Reshaping a minibinder for a Kangiella SCP domain-containing protein

A tryptophan on a loop was the most distinctive residue of this site, which also offered a tyrosine, an isoleucine and several charged side chains. The target was an SCP domain-containing protein from Kangiella, and the binder was a helical design of 67 residues. All structures and all gains or losses in binding were computed, not measured.

Target sequence: MVQAAGNSENETTEQYYEGCGLNKKSRALAKLIREDQDQLRKSLSCSSLLSKIAQKKAEEMAEAGKVTHYGVWGSPNERLIKEGYRLDIPEDAVGSNYVEAVQGGEGIPETVLDRFKNSYQHRVHLFGEHDFFLAQDQMGVGYAYNWESPHVDYWVVYIAREKASAENTKADEK

Starting binder: QVLKLRHVIFALRMLFKRNGKSEEEFEEALKEYFGITMDDVDDPDIDPSKFKNVTPESLLKVIKAAQ

Predicted starting complex, target first:
Amino acid sequence: MVQAAGNSENETTEQYYEGCGLNKKSRALAKLIREDQDQLRKSLSCSSLLSKIAQKKAEEMAEAGKVTHYGVWGSPNERLIKEGYRLDIPEDAVGSNYVEAVQGGEGIPETVLDRFKNSYQHRVHLFGEHDFFLAQDQMGVGYAYNWESPHVDYWVVYIAREKASAENTKADEK
Amino acid sequence: QVLKLRHVIFALRMLFKRNGKSEEEFEEALKEYFGITMDDVDDPDIDPSKFKNVTPESLLKVIKAAQ
């Protein structure tokens, strides 16, 4: 059988971005963000933990019918920490948002990305247009659907940096 | 182009929603007049021929069903 040569991995979007989201739409958006020609990060890897947290947040927004960074669950930075992500941020920033982009009301991943790019704060974060954001090298995306809710489609993107491991820190001391 | 057809289908979805139709009514209209499901619409690797029954005539029927 003759296959197209030149690429040893014949992968679908699902297969390629499996760790960046728990459903097809979240993985599609993750691919678009990572591979966009305006993406300044040279390395942006999937985090299964960030994807799980993003999916949980998207489902909570869909159930509540609200697109919001804050609520009874705390700030986005605080949420990641509480869910077990070893978030690398200044200690005084825990009550802030350096990690989360949310959107509602659009079901097409390409259009979701375009709307993020037309928002200055989202563009700077998601595409690494500041040194702090550029250093964030892990991503996870969530998508939830609720016909009965005001916005129907709910999206969450996390891009964040993980603290260096304690083992790596001890090795460097030698 | 598949992306343009997706935009049309999502616009129809919001028309059904705004006019108080149920999700089932919307999905039944897609199936009856276009022969597709929302899983087809959301599949980034979908074969474009799946949308062959999205025509000016079938589109008008779905718009009418939304009202």
């Amino acid at each position: 059988m003759v296959q197209a040569a030149g690429n040893s991995e014949n992968e679908t979007t699902e297969q390629y971005y499996e760790g960046c989201g728990l459903n097809k739409k979240s993985r599609a958006l993750a691919k678009l963000i990572r591979e966009d020609q305006d993406q300044l990060r040279k390395s942006l890897s999937c985090s299964s933990l960030l994807s799980k947290i993003a999916q949980k947040k998207a489902e909570e927004m869909a159930e509540a019918g609200k697109v919001t960074h804050y609520g009874v669950w705390g700030s986005p930075n605080e949420r990641l920490i509480k869910e077990g992500y070893r978030l690398d941020i200044p200690e005084d920033a825990v009550g802030s948002n350096y990690v989360e982009a949310v959107q509602g009301g659009e079901g097409i991943p390409e259009t979701v990305l375009d709307r993020f790019k037309n928002s200055y704060q989202h563009r700077v974060h998601l595409f690494g247009e500041h040194d702090f954001f550029l250093a964030q090298d892990q991503m996870g995306v969530g998508y939830a659907y609720n016909w009965e809710s005001p916005h129907v489609d709910y999206w969450v993107v996390y891009i964040a940096r993980e603290k260096a491991s304690a083992e790596n820190t001890k090795a460097d001391e030698k | 182009q598949v992306l343009k057809l997706r935009h049309v289908i999502f616009a129809l979805r919001m028309l059904f929603k705004r006019n108080g139709k149920s999700e089932e009514e919307f999905e039944e209209a897609l199936k009856e007049y276009f022969g597709i499901t929302m899983d087809d619409v959301d599949d980034p690797d979908i074969d474009p021929s799946k949308f062959k029954n999205v025509t000016p005539e079938s589109l008008l029927k779905v718009i009418k069903a939304a009202q």

On the binder's first helix, L3, H7 and F10 lay along the target stretch from G107 to T111, while R13 and K17 rested against target W147. E23 and F26 met the same tryptophan from the second helix, and D42 on the third paired with target K25. Each variant was built on the incumbent, the best design up to that point.

1. Following H7F, R13L, K17L and E23L, the binder was predicted to bind far more weakly. The old side chains had supplied a salt bridge to target D153 and hydrogen bonds to target T111, Y145 and the W147 backbone. Hydrophobic replacements could supply none of these, which may explain why no reliable pose emerged. The starting design stayed.

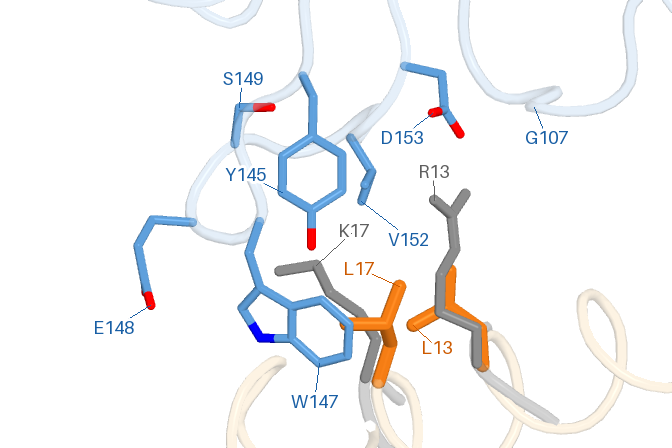
K17L and R13L laid onto the earlier pose near target W147, V152 and D153, with old side chains gray, new ones orange and target residues blue. These views use one predicted model apiece and draw its polar contacts as dashes; the text goes by what most predictions agree on, which may be fewer bonds.

2. The replacement set R6Q, R13A and K17R was predicted to underperform the incumbent badly and was dropped. Binder R6 had only grazed target I108, but alanine removed the charge that paired with target D153, and arginine changed the group offered to the target's W147 backbone. The pose was uncertain, and the effects could not be separated.

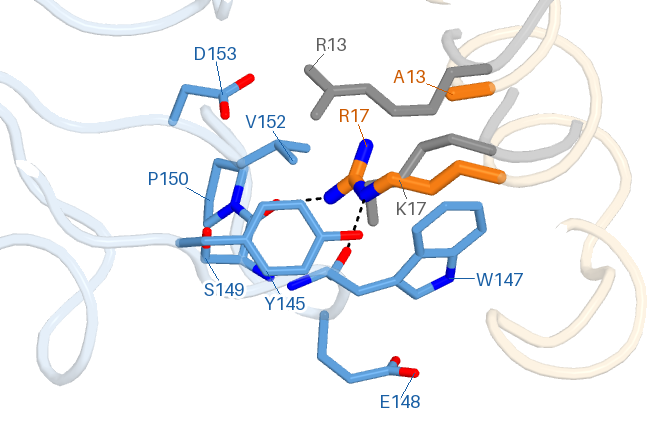
K17R and R13A beside target W147, V152 and D153.

3. Predicted binding with H7I, R13K and E23D worsened sharply, so the incumbent remained. Positions 13 and 23 kept their charges but changed reach. The shorter aspartate may have fallen short of target Y145, though there was no dependable pose in which to check.

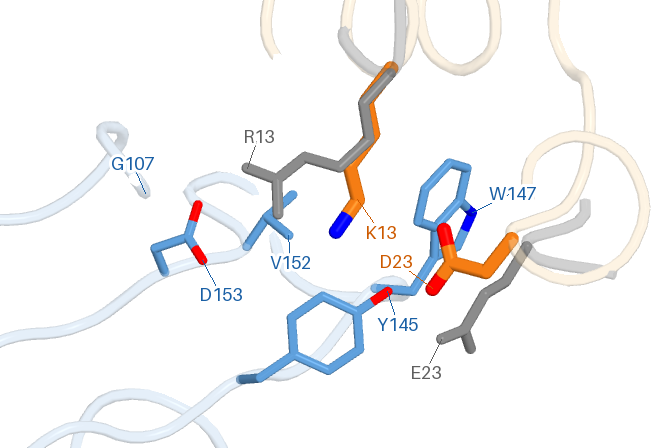
R13K and E23D laid onto the earlier pose near target Y145, W147 and D153.

4. Once the F10D, R13K and E23Q variant was considered, binding was expected to increase, and it became the incumbent. Binder D10 still lay against target G107 and I108 and added a hydrogen bond to the G107 backbone, perhaps offsetting repulsion from target E106 and D153. Binder K13 kept the contacts with target W147 and D153, although near the positive target K25, and binder Q23 kept the bond to target Y145. Elsewhere, binder R6 settled against target I108 and paired with E110, while binder M14 reached target V152. No single replacement could be credited.

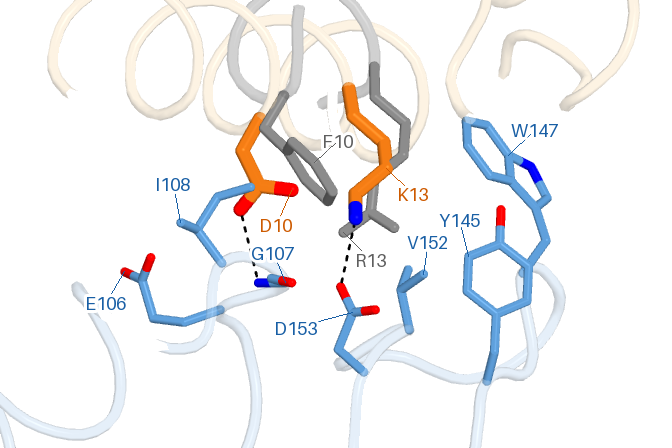
R13K and F10D among target G107, I108, W147 and D153.

5. If D10E and F16I were made, binding would probably be severely compromised, so neither was kept. Glutamate retained the hydrogen bond to target G107 but lost the close fit against G107 and I108, suggesting that length mattered. Isoleucine gave up the contact F16 had made with target W147, and binder Q23 lost its bond to target Y145.

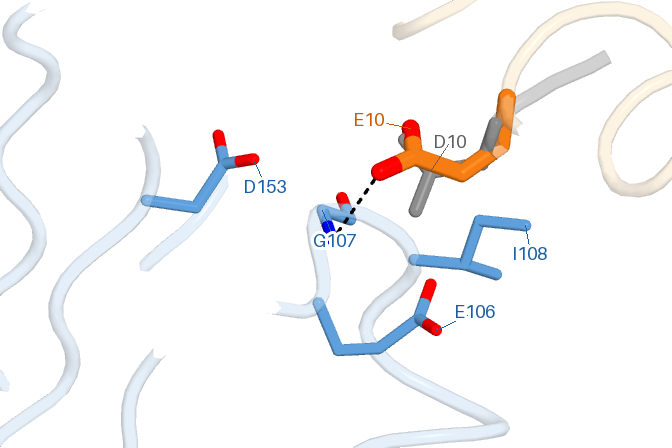
D10E beside target E106, G107, I108 and D153.

6. Following K17G and Q23F, modelled binding was much weaker, and the variant was discarded without a settled pose. Glycine removed a side chain that had touched target W147 and V152 and bonded to the W147 backbone. Phenylalanine could not reproduce glutamine's hydrogen bond to target Y145.

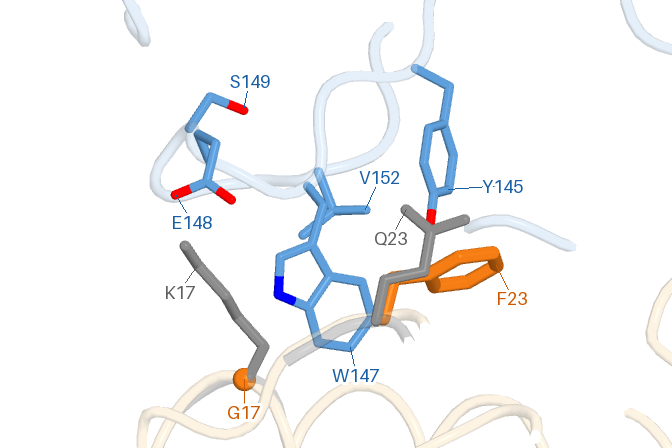
K17G and Q23F laid onto the earlier pose near target Y145, W147 and V152.

7. The set H7Q, D10F, K13R and Q23E underperformed the incumbent in prediction and was not adopted. Binder Q7 kept the hydrogen bond to target T111 and added contact with I108, while the other replacements restored starting residues. The bonds to target G107 and Y145 disappeared, as did binder F26's contact with target W147, and these losses plausibly outweighed the gain.

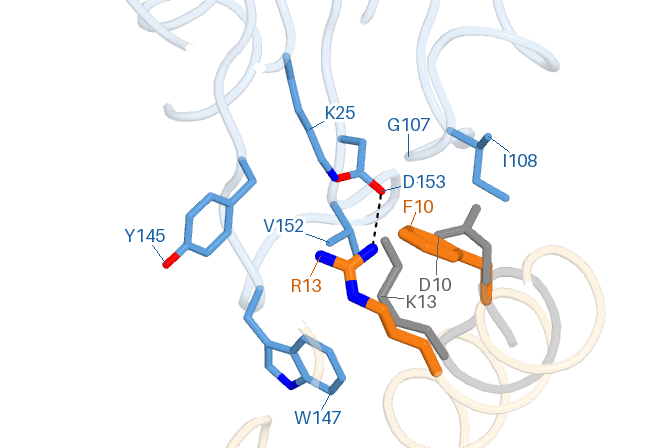
D10F and K13R among target G107, I108, W147 and D153.

8. Computed binding with K17L and F26E worsened greatly, leaving the incumbent in place. Both original residues had leaned on target W147. The pose was unresolved, but leucine could not bond to that backbone, and glutamate was probably a poor substitute for an aromatic ring beside the indole.

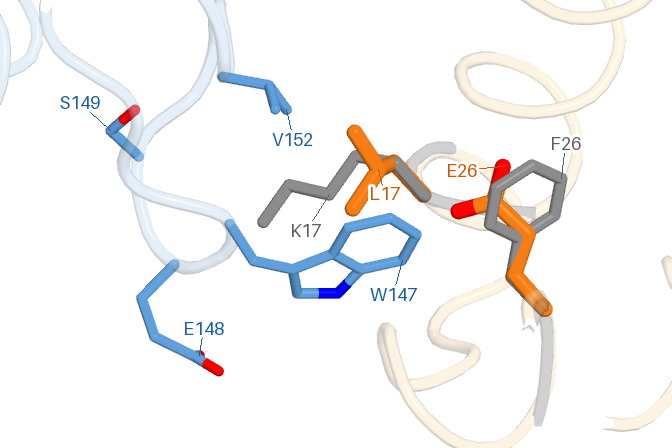
K17L and F26E laid onto the earlier pose near target W147 and V152.

9. With K13V and Q23V, binding was expected to fall far below that of the incumbent, which stayed. The variant could not be placed reliably. Short, nonpolar valines offered neither the salt bridge to target D153 nor the hydrogen bond to Y145, and probably covered less of W147.

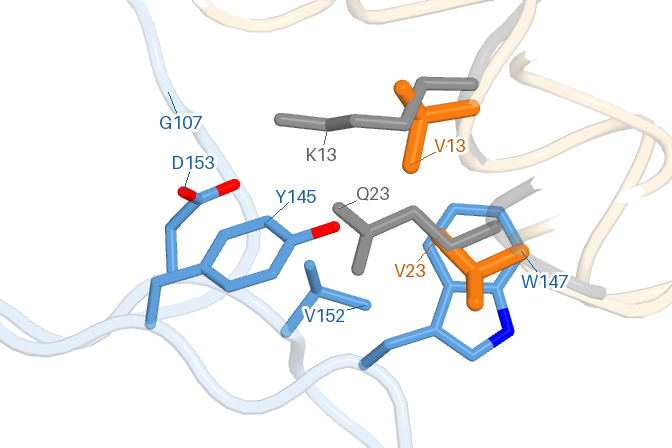
K13V and Q23V beside target Y145, W147 and D153.

10. Making D10M and D42F was predicted to compromise binding heavily, and both were rejected. Methionine removed the group that bonded to target G107, and phenylalanine removed the partner of target K25. Losing polar anchors on separate helices may explain the lack of a convincing pose.

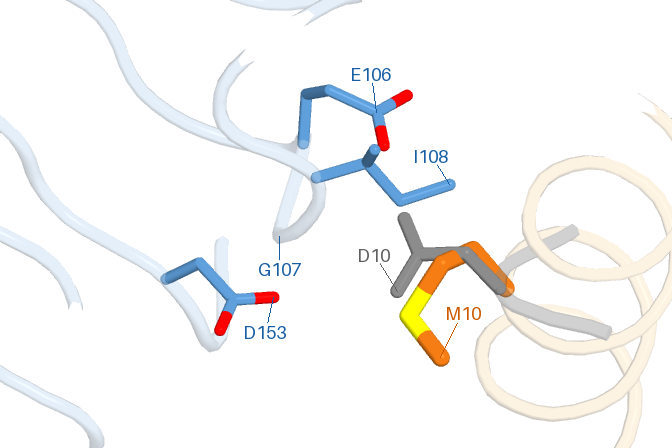
D10M beside target E106, G107 and I108.

11. Following K13Q and M14I, the binder was expected to bind far more weakly, and the incumbent stood. Neutral glutamine could not form a salt bridge with target D153, and branched isoleucine may have fitted target V152 less well than flexible methionine. The pose was too uncertain to tell which mattered.

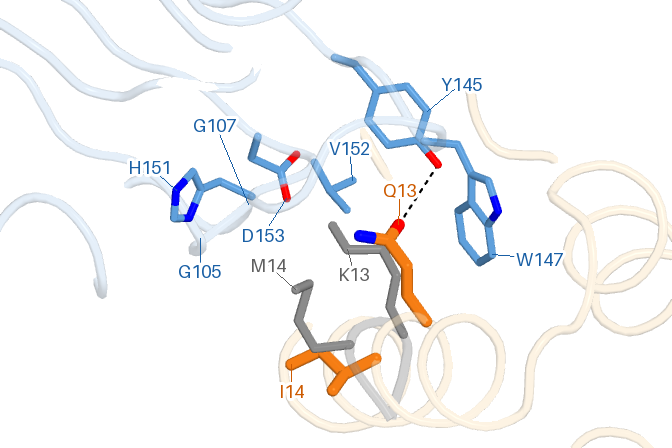
K13Q and M14I near target W147, V152 and D153.

12. The pair K17I and Q23E fell far behind the incumbent in predicted binding and was set aside, again without a trustworthy pose. Isoleucine lacked the amine that had bonded to the target's W147 backbone. Glutamate at position 23 had allowed a defined pose before, which cast suspicion on K17I without isolating it.

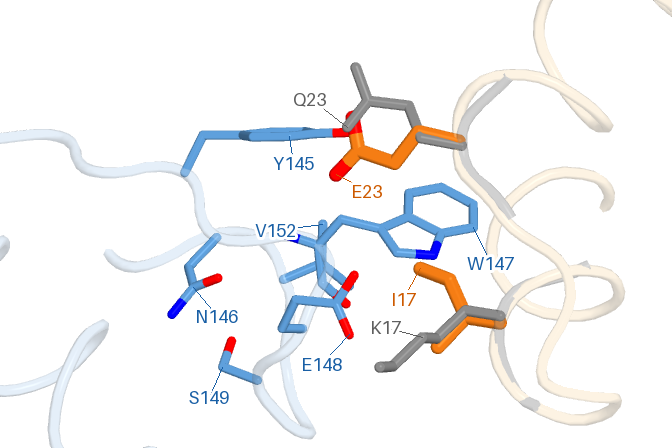
K17I and Q23E laid onto the earlier pose near target Y145, W147 and V152.

13. Modelled binding with D10L and M14S worsened steeply, and neither was carried forward. Leucine resembled aspartate in shape but could not accept a hydrogen bond from target G107, while serine was probably too short to reach target V152. No clear binding arrangement emerged.

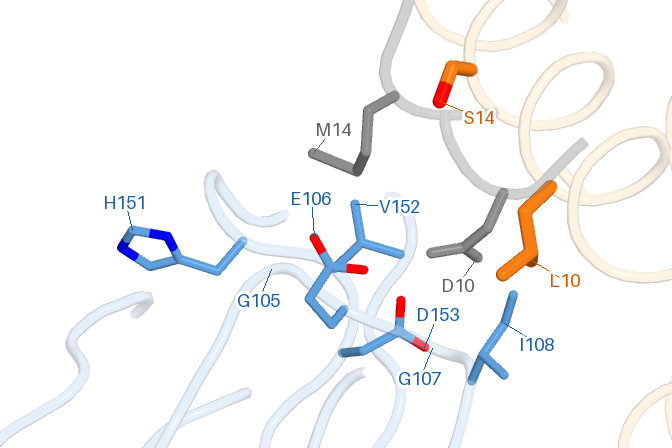
D10L and M14S near target G107, I108 and V152.

14. Once R6I and F26L were introduced, binding was expected to decrease, so the incumbent was retained. The new residues still touched target I108 and W147 respectively, but the salt bridge to E110 was gone. Binder D10 also lost its packing against target G107, and binder M14 left target V152. New contacts with target S149, K24 and A28 apparently did not compensate.

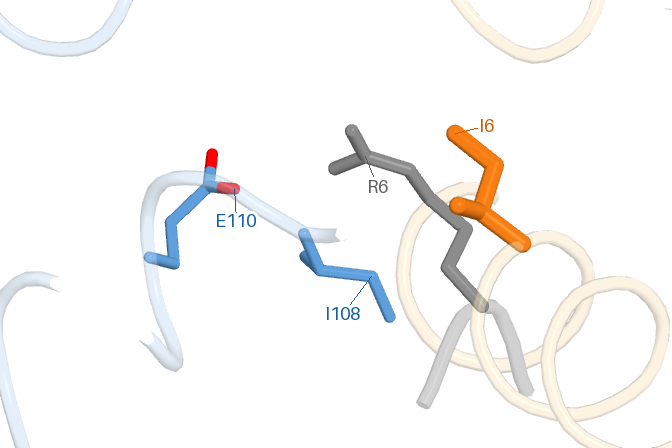
R6I beside target I108 and E110.

15. If K4E, H7I, M14K and S22T were made, binding would probably be improved, and all four entered the incumbent. Binder K14 traded contact with target V152 for a salt bridge to E106, a plausible advantage beside an acidic patch. Binder E4 made no lasting contact, and I7 and T22 only brushed the target. The hydrogen bonds to target T111 and Y145 were lost, so neither appeared essential. The gain belonged to the set as a whole.

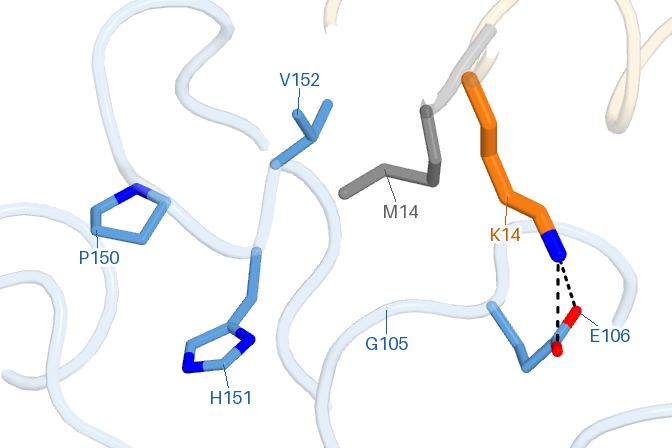
M14K beside target E106 and V152.

16. Following D10W and K17F, predicted binding was far weaker, and the variant was abandoned with its pose undetermined. The aromatic rings could not recreate the backbone hydrogen bonds at target G107 and W147, and their bulk may have crowded both loops.

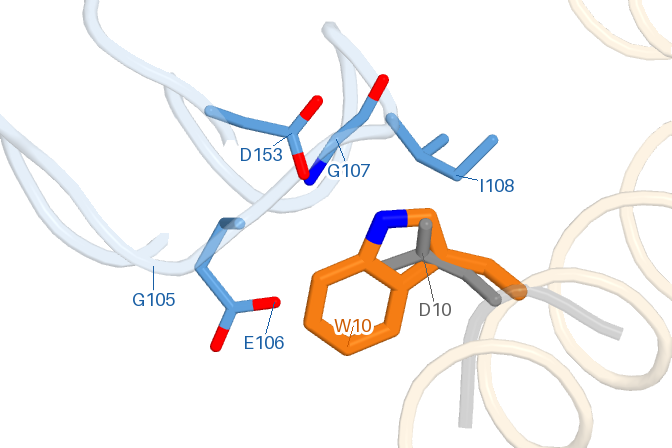
D10W beside target E106, G107, I108 and D153.

17. The set L5K and F51L was predicted to outperform the incumbent and replaced it. Neither position, one on the first helix and one in a loop, contacted the target steadily before or after. Yet binder Q23 regained its bond to target Y145, binder M38 met the same ring, and binder D43 paired with target K24. A shift in how the helices sat may have been responsible.

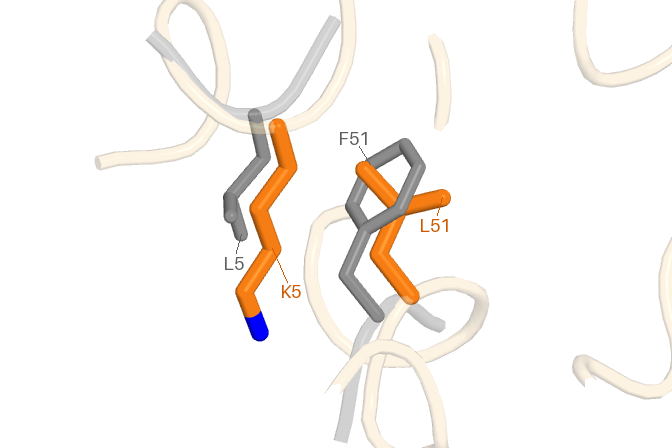
L5K and F51L, with no target residue close enough to draw.

18. Computed binding with Q1S and E28A improved, and both were kept. These binder positions, at the N terminus and on the second helix, had no persistent target contact in either form. The contacts did not explain the gain.

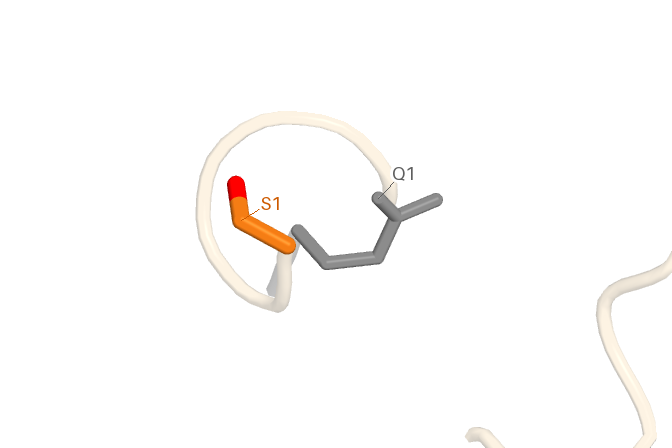
Q1S, with no target residue close enough to draw.

Variant 18 was the best overall, with a confidently modelled interface and far better predicted binding than the start. It carried Q1S, K4E, L5K, H7I, F10D, R13K, M14K, S22T, E23Q, E28A and F51L.

Final binder: SVLEKRIVIDALKKLFKRNGKTQEEFEAALKEYFGITMDDVDDPDIDPSKLKNVTPESLLKVIKAAQ

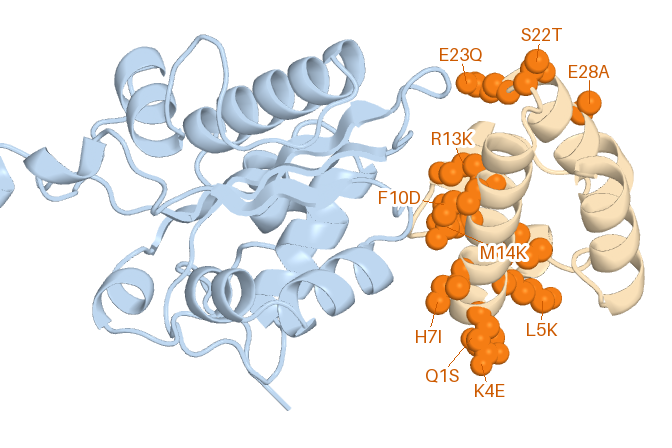
The final complex, with the target pale blue, the binder pale orange and side chains that differ from the start as orange spheres.

Because replacements always came in groups, preferences at single positions remained inferences. The predictions favored a binder that surrounded target W147 with the aromatic rings of F16 and F26 and the long, polar-tipped side chains of K13, K17 and Q23. Those tips did a second job, engaging target D153, the backbone of W147 and S149, and Y145 respectively. At binder position 10, the preference was for a short aspartate that both fitted against target G107 and I108 and bonded to the backbone, despite nearby negative charges.

Around this core, the predictions favored complementary charges: binder R6 and K14 opposite target E110 and E106, and binder D42 and D43 opposite target K25 and K24. Binder position 7 tolerated the loss of its hydrogen bond, and positions outside the interface offered further gains. The changes to avoid were replacing K17, removing the positive charge at 13, giving up the rings at 16 or 26, and exchanging the polar residues at 10 or 23 for hydrophobic ones. Every variant that included one of these was predicted to bind more weakly.